The starting design was a nanobody (VHH) modelled against a pyridoxamine 5'-phosphate oxidase family protein from Lactobacillus, where it lay across a helix and the neighbouring loops.

Target sequence: MKQNQCNFTYYKLEYNHKVIIKKQERRTSMKKLDSTKLSKEQQEFFATHLAYLATVSKDGIPQVGPKQSMKVKDETHLEYLEKTQQHAFENIKNGSKVAVVVADKPSHTNVRIIGTPKVGEKDDNGWYPVVISIEEIDE

Starting nanobody, numbered sequentially rather than by an antibody scheme: QLQLVESGGGLVQAGGSLRLSCTASGSAFRMGWFRQGPGKEREFVAVIYLDDPQPYYVDSVKGRFTISRDNAKNTLYLQMNSLKSEDTAVYYCAAMVAIDGEQTAYWGKGTRVTVSS

Co-folded model of the target and the binder:
Amino acid sequence: MKQNQCNFTYYKLEYNHKVIIKKQERRTSMKKLDSTKLSKEQQEFFATHLAYLATVSKDGIPQVGPKQSMKVKDETHLEYLEKTQQHAFENIKNGSKVAVVVADKPSHTNVRIIGTPKVGEKDDNGWYPVVISIEEIDE
Amino acid sequence: QLQLVESGGGLVQAGGSLRLSCTASGSAFRMGWFRQGPGKEREFVAVIYLDDPQPYYVDSVKGRFTISRDNAKNTLYLQMNSLKSEDTAVYYCAAMVAIDGEQTAYWGKGTRVTVSS
Repeated sequence: MKQNQCNFTYYKLEYNHKVIIKKQERRTSMKKLDSTKLSKEQQEFFATHLAYLATVSKDGIPQVGPKQSMKVKDETHLEYLEKTQQHAFENIKNGSKVAVVVADKPSHTNVRIIGTPKVGEKDDNGWYPVVISIEEIDE
Repeated sequence: QLQLVESGGGLVQAGGSLRLSCTASGSAFRMGWFRQGPGKEREFVAVIYLDDPQPYYVDSVKGRFTISRDNAKNTLYLQMNSLKSEDTAVYYCAAMVAIDGEQTAYWGKGTRVTVSS
């Protein structure tokens, strides 16, 4: 059914409708927010949407892909589990900053962050937690 | 198609407890609970990740509700303690899967929780 394509956010349509109206009024003037703290609404956005992680190699080659485990650790940090340990992980180990985005198709809204990743200790499954300290938040 | 069946709803006195269950026909990278109270919009309640037991809750239920899962049984739980009249709602189980790089959500039909004063 078409309604099932709207993920977890379908049941928040009327709330998102108010946000959509405000966002549409601001879309032609998108600006960088002067904050490193996610609002409660932004935290919920990350909790209810598939996040995409972008990195860059030493040679400037970008990589982007979904990270199903991306979650809010707290208002200034995201965290995900690095399982495949391929290009994104190599880029992070070589000093890449990261971008993380969540987007909602029905409302045409998104939240994007720029951050510095830090690789933690390998867990019992052989996966690395990666904590991202948020440095910029854009809408 | 992923099928979700909720159970465990019912009538309970304020201050009481109730445990909801949701059995899924397959795995999802994220599962959660939403609810819709009388005359209200549906709202997010809690979400839990497949590979990470750390859940995320809406503020109004923190400390009272606990989301958990049993991966062997493909079953999601919501333990609801210290129930209040404002928790009265139809509770919906939801699951997110990735198909061809895009997320798709599946929903149960809901289970009714009524908290009497």

Binder Arg30 hydrogen-bonded to the target backbone at Phe46, Ala47, His49 and Gln68, while binder Phe44 and Tyr56 rested on the helix. Binder Asp51, Asp52 and Asp59 formed salt bridges with target Lys83, Lys71 and Lys40, respectively. All structures and binding effects were computed, not measured. Each step altered the best design so far, called the reference, and was compared with it.

Step 1 introduced Ala98Phe, at an alanine that only grazed target Gln68. Predicted binding was greatly reduced. No reliable pose emerged, so the contacts could not show why the ring was unfavourable in this background.

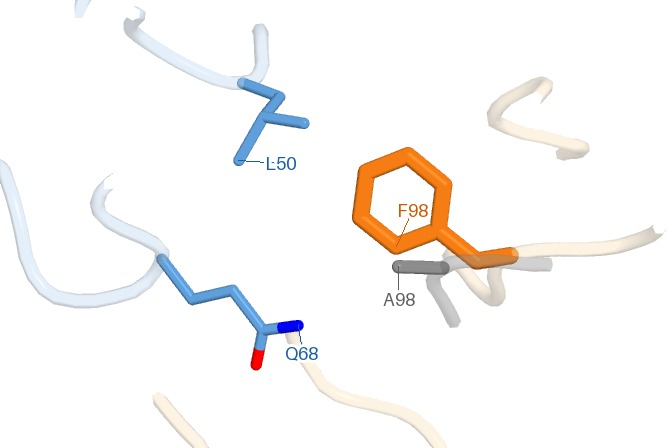
Ala98Phe is shown with target Leu50 and Gln68 (old side chain gray, new orange, target residues blue). Here and below, any dashes link polar atoms that lie close in one sampled model; some don't hold up in repeat predictions, and the text doesn't count them.

In step 2, Gln103Leu replaced a glutamine that touched target Asn7, His49 and Leu50 and hydrogen-bonded to the Leu50 backbone. The predicted effect was strongly negative. The variant could not be placed with confidence. Leucine's side chain cannot form that bond, which may have mattered in this setting.

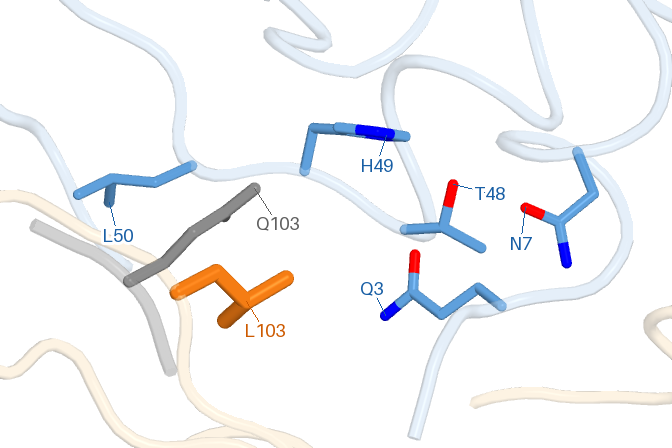
Gln103Leu is shown with target Asn7, Thr48, His49 and Leu50.

Step 3, Gly32Ala, added a methyl group where the binder brushed target Phe8. The change was predicted to diminish binding. Ala32 made no lasting contact, binder Ala94 and Met96 left target Phe8, and binder Asp51 left target Trp127. The methyl may have disturbed the binder's own packing.

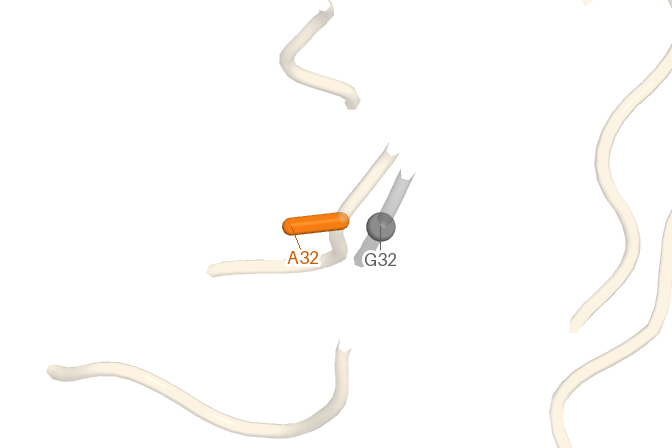
Gly32Ala is shown, with no target residue near enough to draw.

Step 4 combined Gln103Leu/Ala105Thr. Gln103 bonded to the backbone of target Leu50, while Ala105 touched target Asn7 and shared a main-chain hydrogen bond with Asn4. Predicted binding was essentially unchanged. In a shifted pose, Leu103 lay against target His49 and Leu50, and Thr105 had no stable partner. Threonine apparently offset the cost of leucine, perhaps by favouring a pose less dependent on the glutamine.

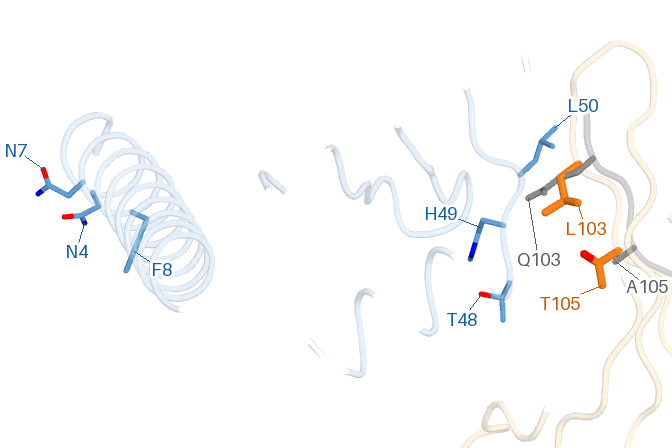
Gln103Leu/Ala105Thr is shown with target Asn4, Asn7, His49 and Leu50.

Tyr56Ile, in step 5, removed a ring lying against target Gln43, Glu44 and Ala47. By the model, the variant was far less likely to bind. It yielded no dependable pose; the shorter, branched isoleucine probably could not cover the helix as tyrosine had.

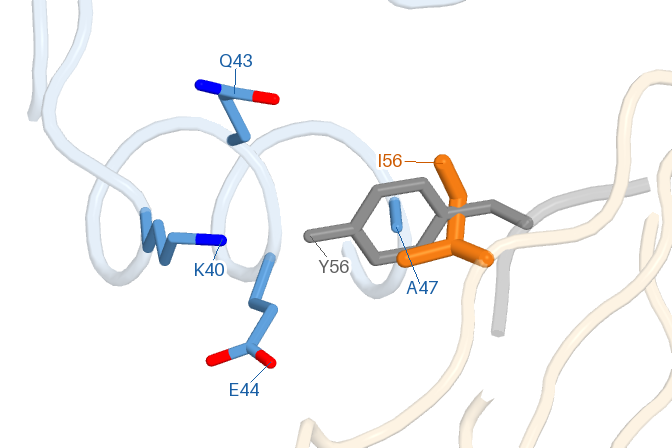
Tyr56Ile is shown with target Lys40, Gln43, Glu44 and Ala47.

Step 6 tested Phe29Pro/Gly101Thr. Phe29 contacted target Leu50 and Gln68, and the Gly101 backbone bonded to target Tyr52. The predicted effect was about neutral. Thr101 kept that bond, which needs no particular side chain, while Pro29 scarcely reached target Gln68. The binder shifted and its Ala98 engaged target Leu50 and Gln68, possibly compensating for the missing ring.

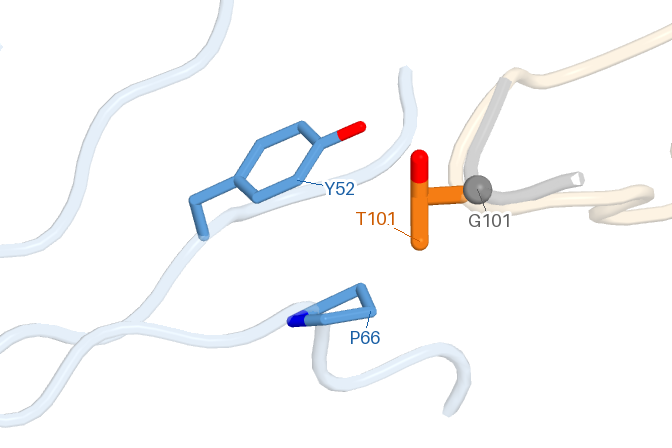
Gly101Thr is shown with target Tyr52 and Pro66.

In step 7, Gln54Ser shortened a side chain in marginal contact with target Lys71. Predicted binding was improved, and the variant became the reference. Ser54 hydrogen-bonded to that lysine, suggesting that a short hydroxyl side chain met its amino group more readily than a long, flexible amide.

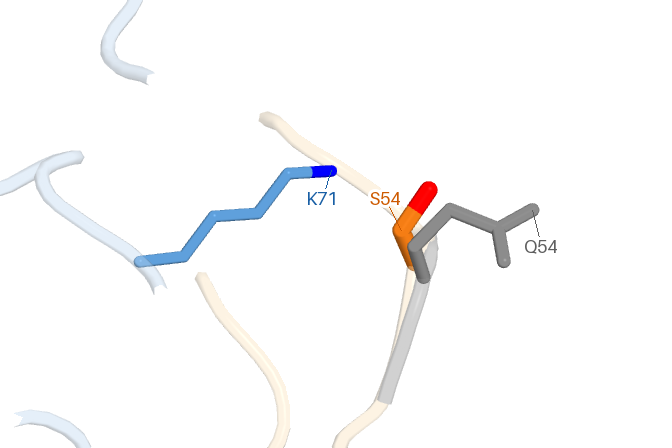
Gln54Ser is shown with target Lys71.

Step 8 applied Gln103Leu to this reference, where the glutamine lay against target His49 and Leu50 and bonded to the latter's backbone. The change was predicted to diminish binding sharply. Leu103 retained only the packing against Leu50, the pose moved, and binder Arg30 lost its packing on target Ala47 and a bond to the Met70 backbone. With Ala105 present, the glutamine seemed to help hold the binder in position.

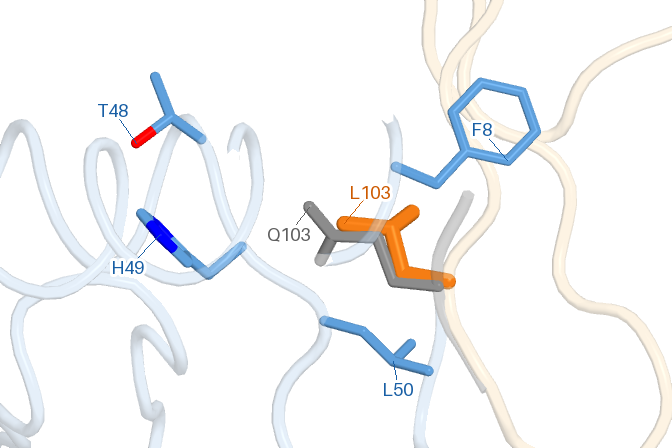
Gln103Leu is shown with target Phe8, Thr48, His49 and Leu50.

Step 9, Pro53Gly, altered a residue with no persistent target contact. The predicted effect was positive, and the change was carried forward. Gly53 likewise stayed clear of the target. Binder Arg42 gained packing on target Tyr11, but other contacts were lost, leaving no clear explanation. A more flexible backbone may have helped the loop settle.

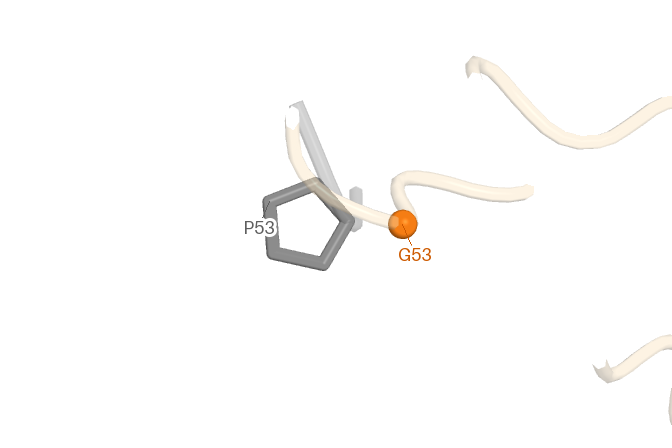
Pro53Gly is shown, with no target residue within drawing range.

Step 10 paired Arg30Tyr/Met96Phe. Arg30 held its network of bonds to the target backbone, and Met96 touched target Phe8, Thr48 and His49. Predicted binding was severely reduced. No credible pose was found. Loss of the arginine's network was a plausible cause, although this step could not separate the two changes.

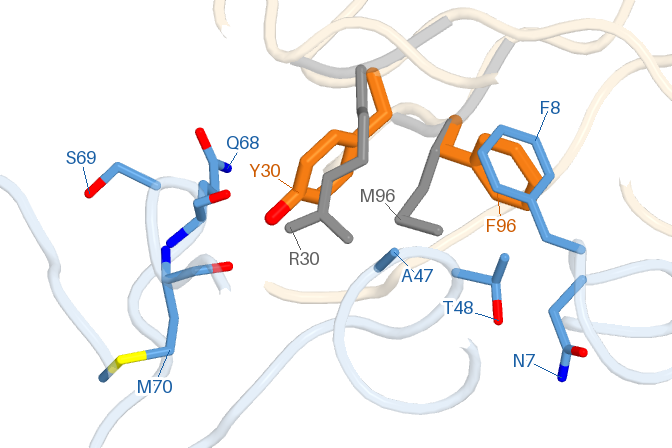
Arg30Tyr/Met96Phe is overlaid on the earlier pose, with target Phe8, Ala47, Thr48 and Gln68.

Step 11 introduced Ala98Phe/Ala105Thr. Ala98 skimmed target Gln68, and Ala105 rested on target Asn7 and Phe8. The pair was predicted to boost binding and joined the reference. In a shifted pose, Phe98 packed against target Leu50, Pro66 and Gln68, Thr105 made no consistent contact, and binder Phe34 moved from target Phe8 to Thr48. Given the result for Ala98Phe alone in the starting design, Thr105 may have let the ring reach this largely nonpolar patch, though Gly53 and Ser54 could also have contributed.

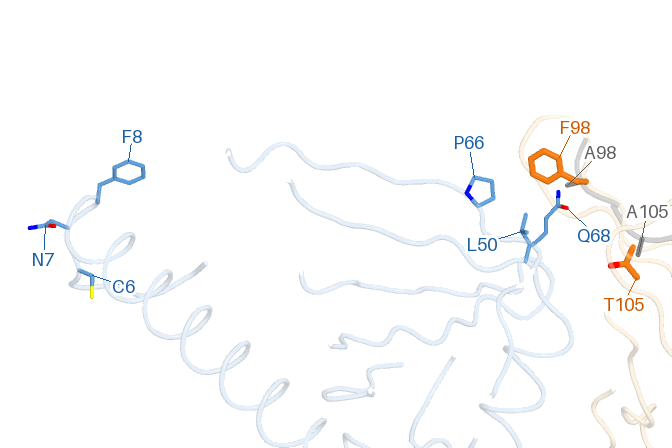
Ala98Phe/Ala105Thr is shown with target Asn7, Phe8, Leu50, Pro66 and Gln68.

In step 12, Tyr49Trp enlarged a ring that lay along target Ser69, Met70 and Lys71 and bonded to the Met70 backbone. By the model, the variant was about as likely to bind, and the reference stood. Trp49 kept these contacts and reached target Ala47, but the hydrogen bonds from binder Ser54 and Tyr56 disappeared, perhaps cancelling any gain.

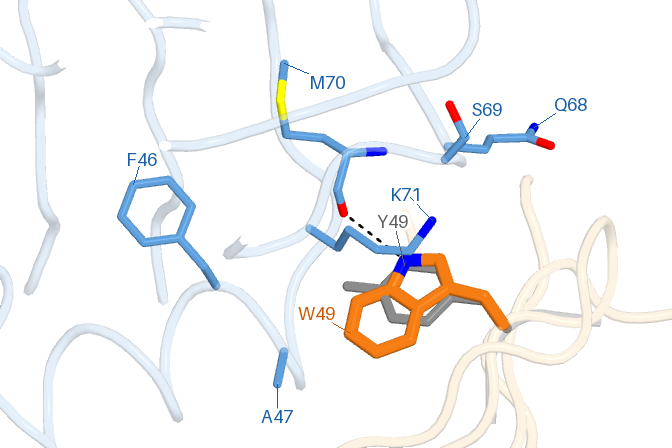
Tyr49Trp is shown with target Ala47, Ser69, Met70 and Lys71.

Phe98Leu, in step 13, replaced the ring covering target Leu50, Pro66 and Gln68. Predicted binding was roughly unchanged, and Phe98 was retained. Leu98 contacted only Gln68, suggesting that full coverage of the patch was dispensable.

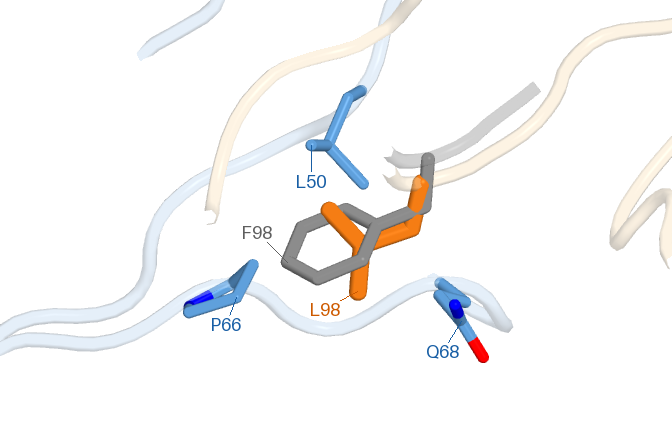
Phe98Leu is shown with target Leu50, Pro66 and Gln68.

Step 14 tested Arg30Val, removing the side chain bonded to the target backbone at Phe46, Ala47, His49 and Gln68. The variant was much less likely to bind, by the model. Its placement was uncertain, probably because valine has neither the reach nor the hydrogen-bond donors that suit arginine to a cluster of backbone carbonyls.

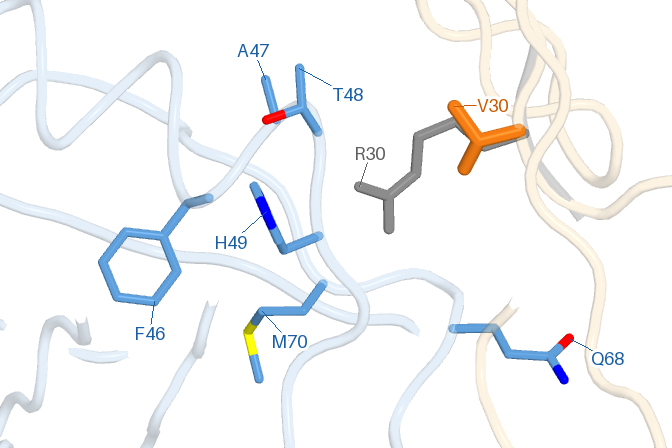
Arg30Val is overlaid on the earlier pose, with target Phe46, Ala47, His49 and Gln68.

Step 15, Tyr49Arg, exchanged the ring beside target Ser69, Met70 and Lys71 for a positively charged side chain. The predicted effect was negative. Arg49 bonded to the target backbone at Gln68, Ser69 and Met70, but binder Phe34, Asp51 and Ser54 lost interactions with target Thr48, Lys83 and Lys71, respectively. These losses, and a like charge near Lys71, may have outweighed the new bonds.

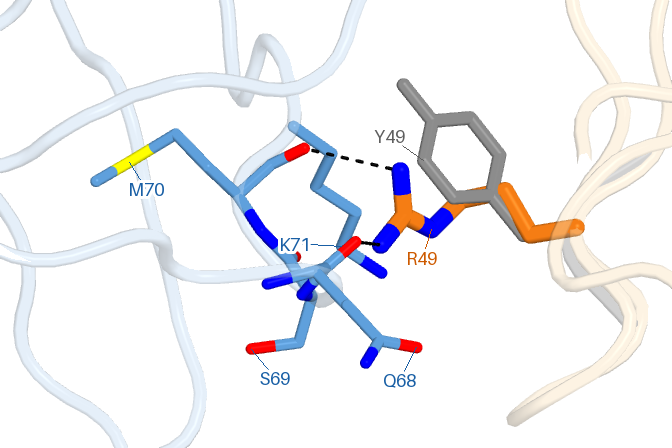
Tyr49Arg is shown with target Gln68, Ser69, Met70 and Lys71, the old binder overlaid on the new pose.

Step 16 combined Phe98Leu/Gln103Met. Phe98 covered the patch around target Pro66, while Gln103 contacted target His49 and Leu50 and bonded to the Thr48 and Leu50 backbones. Predicted binding was about the same, so neither change was kept. Leu98 made only glancing contact, and Met103 preserved the glutamine's packing without its bonds. As in step 4, those bonds appeared less important in a binder carrying Thr105.

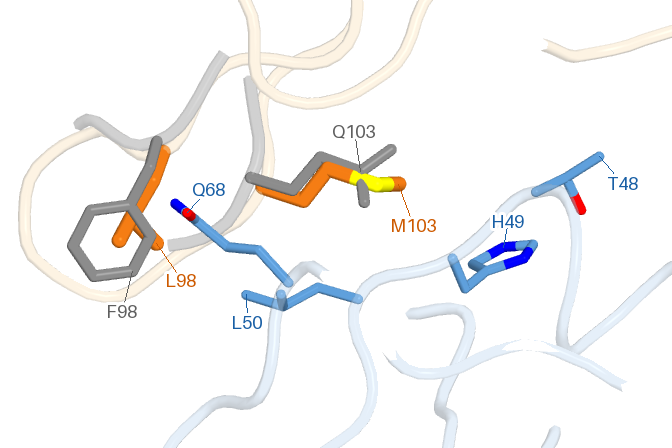
Phe98Leu/Gln103Met is shown with target Thr48, His49, Leu50 and Gln68, the old binder overlaid on the new pose.

The highest-ranked variant was that of step 11, carrying Pro53Gly/Gln54Ser/Ala98Phe/Ala105Thr. Its predicted binding was greatly improved over the start, and its interface was modelled with confidence.

Final sequence: QLQLVESGGGLVQAGGSLRLSCTASGSAFRMGWFRQGPGKEREFVAVIYLDDGSPYYVDSVKGRFTISRDNAKNTLYLQMNSLKSEDTAVYYCAAMVFIDGEQTTYWGKGTRVTVSS

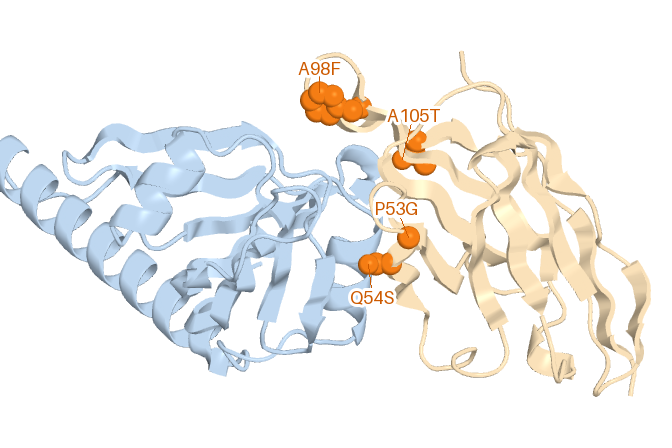
The final complex is shown with the target pale blue, the binder pale orange and side chains differing from the start as orange spheres.

Overall, the predictions favoured a binder anchored by Arg30 against the target backbone, with Tyr56 on the helix and an aromatic residue, tyrosine or tryptophan, at position 49. They preferred serine at binder position 54, facing target Lys71, and glycine at 53. Binder Asp51, Asp52 and Asp59 complemented target lysines but were never varied. Alongside Thr105, binder position 98 accepted phenylalanine or leucine, and position 103 tolerated nonpolar side chains against target His49 and Leu50. The changes to avoid, by the model, were replacing Arg30, putting isoleucine at 56, arginine at 49 or alanine at 32, and introducing Phe98 or Leu103 while Ala105 remained.